# Antibody substitutions against a bacterial clan AA aspartic protease

The target is a bacterial clan AA aspartic protease, or possibly one domain of it.

Target sequence: MIHGNVFGLQAQINLIICLSEPANIEIECVVDTGFEGFLTLPPVVITELGLPYIARIDANLADNSSIGVNVHLATILWQGIEREVAVLAMGSRPLIGTALLADYHLSIDFCDGGTVIVDDIL

Starting antibody Fv: VH: QVQLVQSGAEVKKPGASVKVSCKAFGYTGDDYVYHWVRQAPGQGLEWVGWIEVDDGSTRYAQKFQGRVTMTRDTSISTAYMELSRLRSDDTAVYYCARNRLFLPTYGVSWGQGTMVTVSS VL: DIQMTQSPSSVSASVGDRVTIACQASQYVSTSLNWYQQRPGKAPQLLIYAASYLQSGVPSRFSGSGSGTDFTLTINSLQPEDFATYYCQQRHNRPYTFGGGTKLEIK

Predicted starting complex, target first:
Amino acid sequence: MIHGNVFGLQAQINLIICLSEPANIEIECVVDTGFEGFLTLPPVVITELGLPYIARIDANLADNSSIGVNVHLATILWQGIEREVAVLAMGSRPLIGTALLADYHLSIDFCDGGTVIVDDIL
Amino acid sequence: QVQLVQSGAEVKKPGASVKVSCKAFGYTGDDYVYHWVRQAPGQGLEWVGWIEVDDGSTRYAQKFQGRVTMTRDTSISTAYMELSRLRSDDTAVYYCARNRLFLPTYGVSWGQGTMVTVSS
Amino acid sequence: DIQMTQSPSSVSASVGDRVTIACQASQYVSTSLNWYQQRPGKAPQLLIYAASYLQSGVPSRFSGSGSGTDFTLTINSLQPEDFATYYCQQRHNRPYTFGGGTKLEIK
Repeated sequence: MIHGNVFGLQAQINLIICLSEPANIEIECVVDTGFEGFLTLPPVVITELGLPYIARIDANLADNSSIGVNVHLATILWQGIEREVAVLAMGSRPLIGTALLADYHLSIDFCDGGTVIVDDIL
Repeated sequence: QVQLVQSGAEVKKPGASVKVSCKAFGYTGDDYVYHWVRQAPGQGLEWVGWIEVDDGSTRYAQKFQGRVTMTRDTSISTAYMELSRLRSDDTAVYYCARNRLFLPTYGVSWGQGTMVTVSS
Repeated sequence: DIQMTQSPSSVSASVGDRVTIACQASQYVSTSLNWYQQRPGKAPQLLIYAASYLQSGVPSRFSGSGSGTDFTLTINSLQPEDFATYYCQQRHNRPYTFGGGTKLEIK
């Protein structure tokens, strides 16, 4: 079970990114159910964390245009388990997508300080 | 290598205001968050609020809502906390601390503290 | 607001001792719990984050555990530099409240 809260009508949860250097790092993320991937990170964050490059892909924007986006590898703790995920180098803040939420129940109370929960489907 | 230097100690009367500054030396980017934490003499730590440098967004503890204003000046890498309508129980050391935006445990630095004394 | 209760308020110990400090939240905070060390006359320093993760540069004799409402900080083989005040802080919901502190004194 993962807990977070709502701030500014955004559902926020924190992830642990597993790194050998420095140590493990906590990162503040927004849940975005409109994003079908695992995780996006601003390019500056990817550079700061030294995440290894793995590919370049075309990503579709909301206006149906596309841009080339670098893809990096990260190991995160998800539901207490280490998981390797693809990270898209894009956007202005970290986003968690539906690929991470797959097979889990997400509940959100949309008020300031409201509860965010990611837990097992009953 | 990042150092946060706060403004000097201040003595104020009840009802006055104080503005504490926190200047960063080293990194000058917009991708930081500043927290303000205070500590009354012989007492514990109390979170006052935060400001995000990139857009100036703030959040204050309810206890300080309406009396505290946090601002920043990106051109001189300085964060400010202003506390108004001072009373004797506002006497404390006021610390600034910062971390990288979205990375609450990365690039963490604390200022040396600023003693604010409120006395009649 | 989430109330954080630390116990004990102070402890006397000798170099080489094992010390455990408790922190209890009034509401569920998951693992969003930090520990800070504050030496006399100095600013606090982050020691442990997310209940159990050591901040970079923190010696391995420090460990944290717990989730939900009950948390502990353990110092194995206490060293002279460890005599300080320790604070827990929840970061689950704003305001990010601190415990009252535990002063660790040399016996």

The site centres on the target's Ile25–Glu28 strand, flanked by a helix carrying Val45 and Glu48 and by the Ser92–Pro94 loop. It also takes in an N-terminal stretch from His3 to Phe7.

Antibody residues are marked HC (heavy chain) or LC (light chain), and unmarked residues belong to the target. Numbering is sequential along each chain. Every structure and every effect on binding described here is computed, not measured. Each round is compared with the reference, the best design so far, which at first is the starting Fv.

## Round 1: HC Tyr106→Ile, LC Tyr28→Gln, LC His92→Gln

With HC Tyr106→Ile, LC Tyr28→Gln and LC His92→Gln, computed binding is essentially unchanged, and the reference stays. HC Tyr106 lies against Pro22, Ile25 and Glu48 and hydrogen-bonds to the Glu48 backbone; isoleucine keeps only Ile25. LC Gln28 still rests on His3, while LC Gln92 only grazes His3 to Asn5. The contacts do not explain why this thinner interface is tolerated.

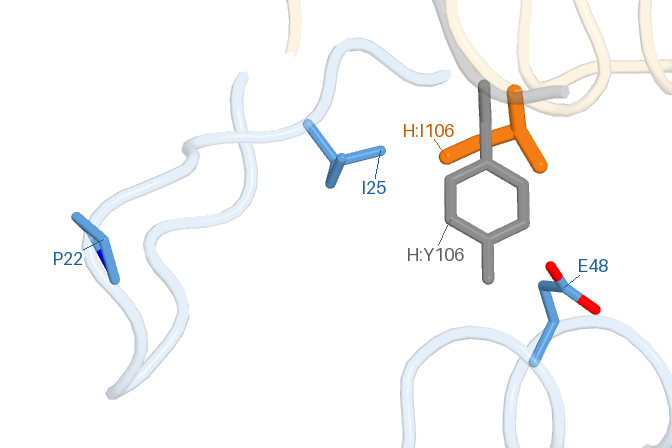
HC Tyr106→Ile, with the old side chain in gray, the new one in orange, and target Pro22, Ile25 and Glu48 in blue. Only one of the repeated predictions is pictured each time, with dashes for its possible hydrogen bonds; the text follows the consensus of the predictions, so the two can differ.

## Round 2: HC Phe102→Asn, HC Tyr106→Lys, LC Ala50→Tyr

Combining HC Phe102→Asn, HC Tyr106→Lys and LC Ala50→Tyr gives a far poorer predicted binder. The variant cannot be placed reliably, so its contacts are unknown. In the reference, HC Phe102 covers Ser92, Arg93 and Pro94. Removing two rings from CDR-H3 plausibly costs packing, though the three substitutions cannot be separated here.

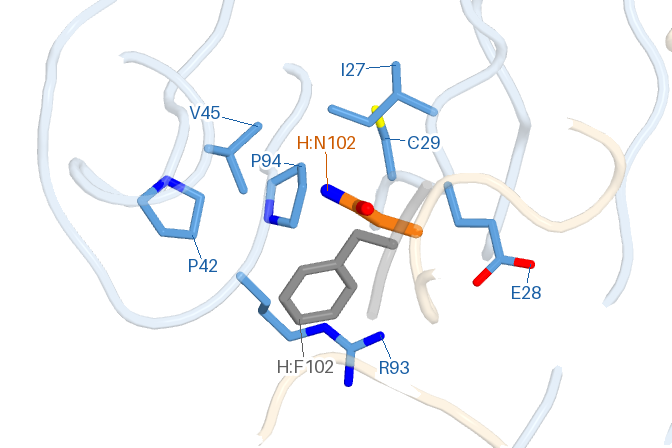
HC Phe102→Asn, laid onto the reference pose, with target residues including Glu28, Arg93 and Pro94.

## Round 3: HC Tyr106→Lys

On its own, HC Tyr106→Lys is predicted to diminish binding. Again no dependable pose emerges. A flexible, charged side chain is probably a poor replacement for a ring lying on nonpolar Pro22 and Ile25, even with Glu48 nearby. That fits the tolerance of hydrophobic isoleucine in round 1.

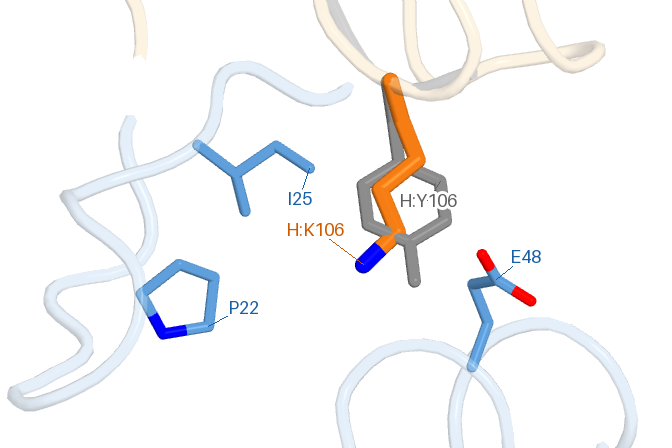
HC Tyr106→Lys beside target Pro22, Ile25 and Glu48.

## Round 4: HC Thr105→Asn, LC His92→Phe

With HC Thr105→Asn and LC His92→Phe, computed binding goes up sharply, and this variant becomes the reference. HC Thr105 only brushes Ile25 and Glu26, whereas the asparagine hydrogen-bonds to the backbone of Asn24 and Glu26. An amide, being both donor and acceptor, suits exposed main chain.

LC Phe92 extends the histidine's contact with His3 across Gly4 and Asn5, where glycine's lack of a side chain may let a ring lie close. Either substitution could supply the gain, which comes despite HC Leu103 losing Leu49 and LC Tyr53 losing Leu77.

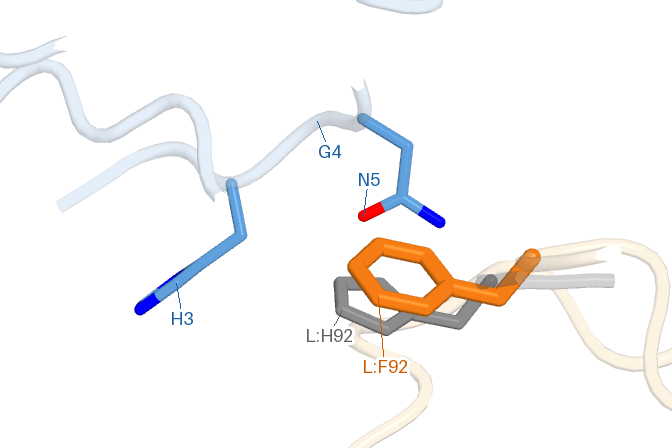
LC His92→Phe beside target His3, Gly4 and Asn5.

## Round 5: HC Pro104→Leu

The HC Pro104→Leu variant is predicted to bind more tightly and becomes the reference. Proline touches Glu26 and Glu28 but has no backbone NH to donate. Leucine stays against Glu26 and adds a main-chain hydrogen bond to it, alongside the existing one between HC Phe102 and Glu28. The likely benefit is longer strand-like pairing, although HC Phe102 gives up its contact with Ser92.

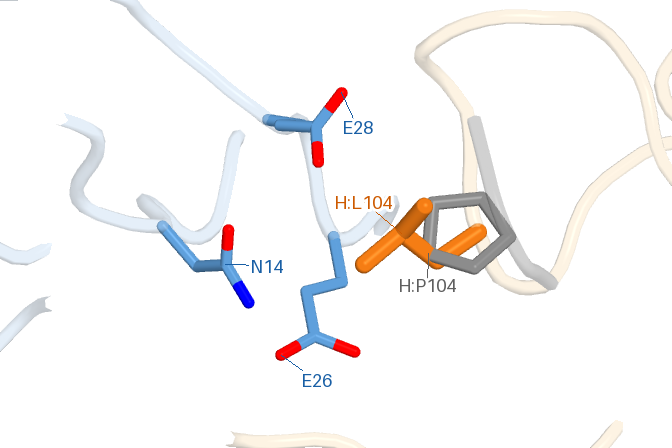
HC Pro104→Leu with target Asn14, Glu26 and Glu28.

## Round 6: HC Leu104→Tyr, LC Tyr49→His, LC Arg94→Leu

Together, HC Leu104→Tyr, LC Tyr49→His and LC Arg94→Leu send computed binding steeply down. HC Tyr104 keeps the backbone pairing and adds hydrogen bonds to Asn14 and Glu28. LC His49 still bonds to the Asn24 backbone but loses the tyrosine's packing against Asn24 and Glu26, while LC Leu94 remains on Phe7. Elsewhere, HC Asp31 approaches the like-charged Glu48 and LC Phe92 leaves Gly4. These costs may outweigh the new bonds.

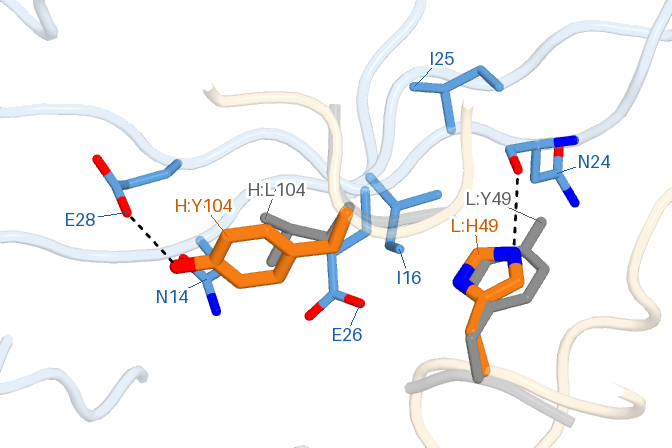
HC Leu104→Tyr and LC Tyr49→His with target residues including Asn14, Asn24, Glu26 and Glu28.

## Round 7: HC Trp50→Ile, HC Leu103→Val, HC Leu104→His

A variant carrying HC Trp50→Ile, HC Leu103→Val and HC Leu104→His is predicted to bind more weakly. HC Ile50 loses the tryptophan's contact with Phe7, and HC Val103 holds Ile25 and Ile27 but falls short of Val45. HC His104 adds a hydrogen bond to Glu28, and LC Ser32 gains bonds to Asn14 and Glu26. The polar gains apparently do not repay the lost hydrophobic contact.

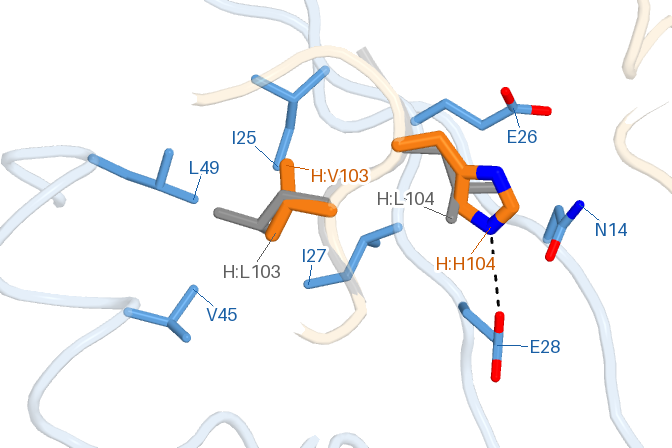
HC Leu103→Val and HC Leu104→His with target residues including Ile25 to Glu28 and Val45.

## Round 8: HC Arg100→Ile, HC Asn105→His, LC Phe92→Gln

The set HC Arg100→Ile, HC Asn105→His and LC Phe92→Gln is predicted to diminish binding greatly. There is no trustworthy pose to inspect. Isoleucine cannot maintain the arginine's salt bridge to Glu48, and both residues adopted in round 4 are replaced, so several anchors probably fail together.

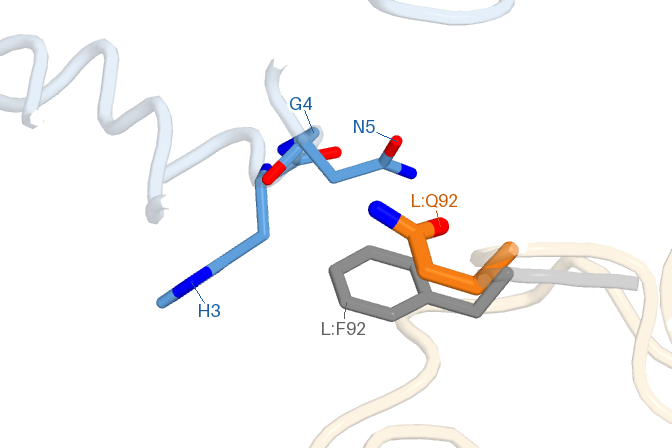
LC Phe92→Gln, laid onto the reference pose, beside target His3, Gly4 and Asn5.

## Round 9: HC Arg100→Lys, LC Ala50→Arg

Pairing HC Arg100→Lys with LC Ala50→Arg makes a poorer predicted binder. Lysine preserves the Glu48 salt bridge. Where the alanine hardly reaches the target, LC Arg50 lies against Asn14, Ile16 and Glu26, bonding to the Asn14 backbone and forming a salt bridge with Glu26. LC Phe92 loses Gly4, but the contacts mostly grow and do not account for the decline.

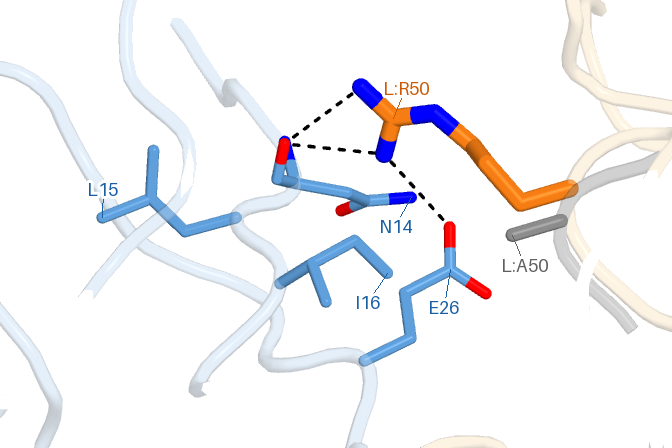
LC Ala50→Arg with target Asn14, Leu15, Ile16 and Glu26.

## Round 10: HC Leu104→Asn, LC Ser30→Leu

With HC Leu104→Asn and LC Ser30→Leu, the Fv is predicted to bind far worse. HC Asn104 retains the backbone pairing, adds another hydrogen bond to Glu26 and touches Glu28. LC Leu30 settles on His3, which the serine only skims. Stripping water from the amide may be costly, but the contacts offer no clear explanation.

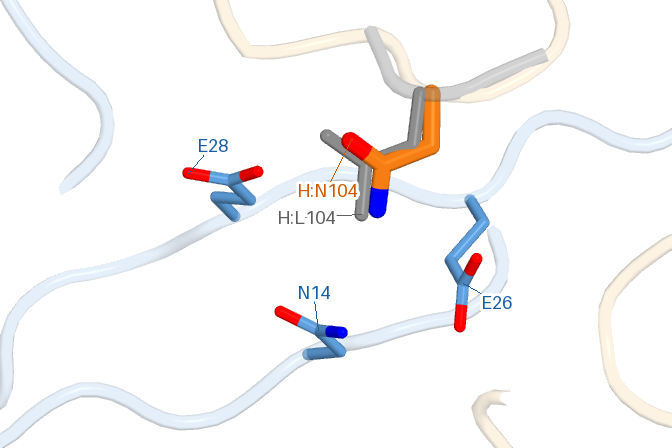
HC Leu104→Asn beside target Asn14, Glu26 and Glu28.

## Round 11: HC Phe102→Tyr, LC Tyr28→His, LC Arg94→Tyr

The combination of HC Phe102→Tyr, LC Tyr28→His and LC Arg94→Tyr is predicted to boost binding, and all three enter the reference. Each keeps its partners: Glu28, Arg93 and Pro94 for HC Tyr102, His3 for LC His28, and Phe7 for LC Tyr94. LC Asn93 now also meets Phe7, while HC Asp31 moves near Glu48. Better packing around Phe7 is a plausible reason, but no substitution is isolated.

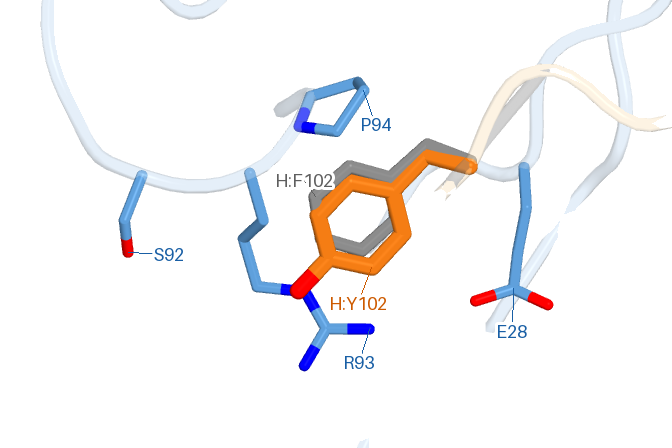
HC Phe102→Tyr with target Glu28, Ser92, Arg93 and Pro94.

## Round 12: HC Tyr102→Phe, HC Leu104→Pro, LC His28→Tyr

After HC Tyr102→Phe, HC Leu104→Pro and LC His28→Tyr, computed binding goes down. HC Phe102 regains Ser92 and LC Tyr28 holds His3, but proline removes the main-chain bond to Glu26. LC Phe92 also loses its backbone bond to Asn5. Given round 5, proline is the likeliest cause.

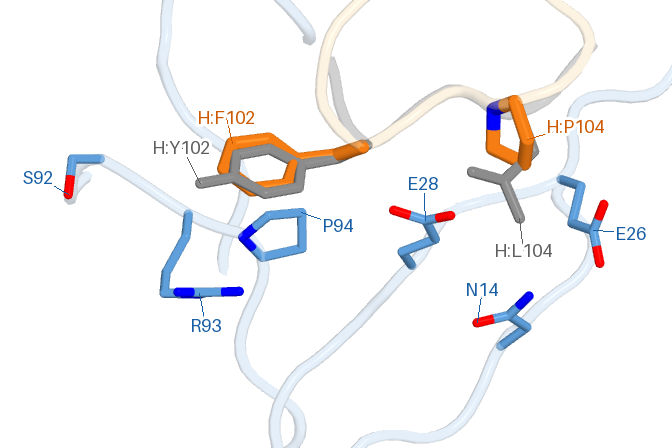
HC Tyr102→Phe and HC Leu104→Pro with target Asn14, Glu26, Glu28 and Ser92 to Pro94.

## Round 13: HC Tyr102→Leu, HC Tyr106→Trp

The variant with HC Tyr102→Leu and HC Tyr106→Trp is a much poorer predicted binder. HC Leu102 keeps the Glu28 backbone bond and Pro94 but loses Arg93, whose guanidinium favors aromatic partners. HC Trp106 adds Leu49 to Pro22 and Ile25, yet HC Leu103 loses Val45 and LC Phe92 its bond to Asn5. The missing ring, the bulkier indole or both may unsettle the fit.

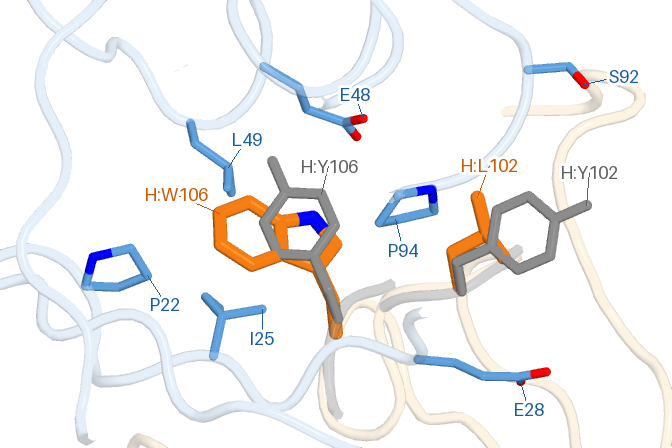
HC Tyr102→Leu and HC Tyr106→Trp with target residues including Pro22, Ile25, Glu28, Leu49 and Pro94.

## Round 14: HC Leu104→Phe, LC Ala50→Tyr

With HC Leu104→Phe and LC Ala50→Tyr, the antibody is predicted to bind more weakly. HC Phe104 keeps the Glu26 pairing and spreads onto Asn14 and Glu28. LC Tyr50 bonds to the Asn14 backbone and covers Ile16 and Glu26, which alanine scarcely meets. LC Phe92 again loses its Asn5 bond. Two added rings may crowd Glu26, though the contacts do not establish this.

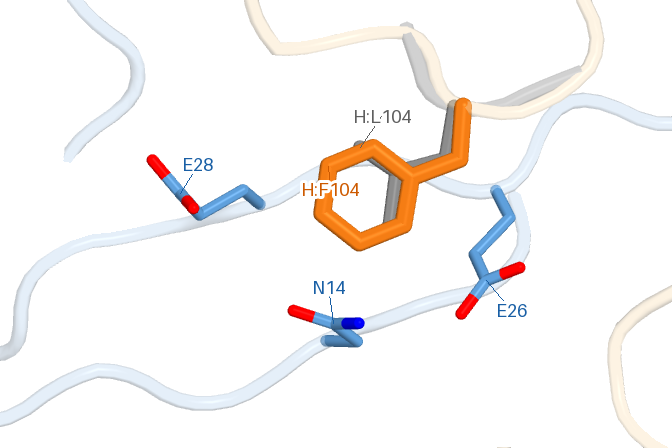
HC Leu104→Phe beside target Asn14, Glu26 and Glu28.

## The resulting design

The best design is the round 11 reference, predicted to bind far better than the start and modelled with a confident interface. It carries HC Phe102→Tyr, HC Pro104→Leu, HC Thr105→Asn, LC Tyr28→His, LC His92→Phe and LC Arg94→Tyr.

Final sequence: VH: QVQLVQSGAEVKKPGASVKVSCKAFGYTGDDYVYHWVRQAPGQGLEWVGWIEVDDGSTRYAQKFQGRVTMTRDTSISTAYMELSRLRSDDTAVYYCARNRLYLLNYGVSWGQGTMVTVSS VL: DIQMTQSPSSVSASVGDRVTIACQASQHVSTSLNWYQQRPGKAPQLLIYAASYLQSGVPSRFSGSGSGTDFTLTINSLQPEDFATYYCQQRFNYPYTFGGGTKLEIK

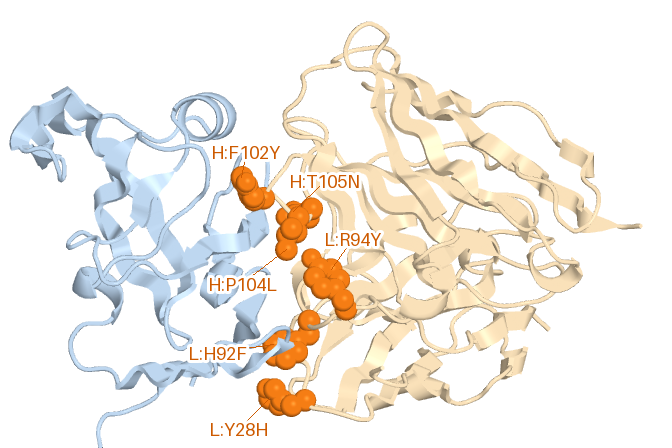
The final complex, with the target in pale blue, the antibody in pale orange and side chains that differ from the start as orange spheres.

## What this target wants

The predictions favor a CDR-H3 that pairs with the target strand, through the backbones of HC 102 and HC 104 and an asparagine at HC 105. Around this they favor an aromatic at HC 102 against Arg93 and Pro94, leucine at HC 103 reaching Val45, leucine at HC 104, and tyrosine at HC 106 over Pro22 and Ile25. HC Arg100 and the unvaried HC Arg59 supply salt bridges to Glu48 and Asp112.

On the light chain, the favored side chains are rings: LC His28 on His3, LC Phe92 across His3 to Asn5, LC Tyr94 on Phe7, and LC Tyr49 by Asn24 and Glu26.

The clearest things to avoid are proline at HC 104 and lysine at HC 106, since the other preferences rest on grouped substitutions. Variants with polar or aromatic replacements for HC Leu104, or large residues at LC 50, are all predicted to bind worse, even when they add contacts.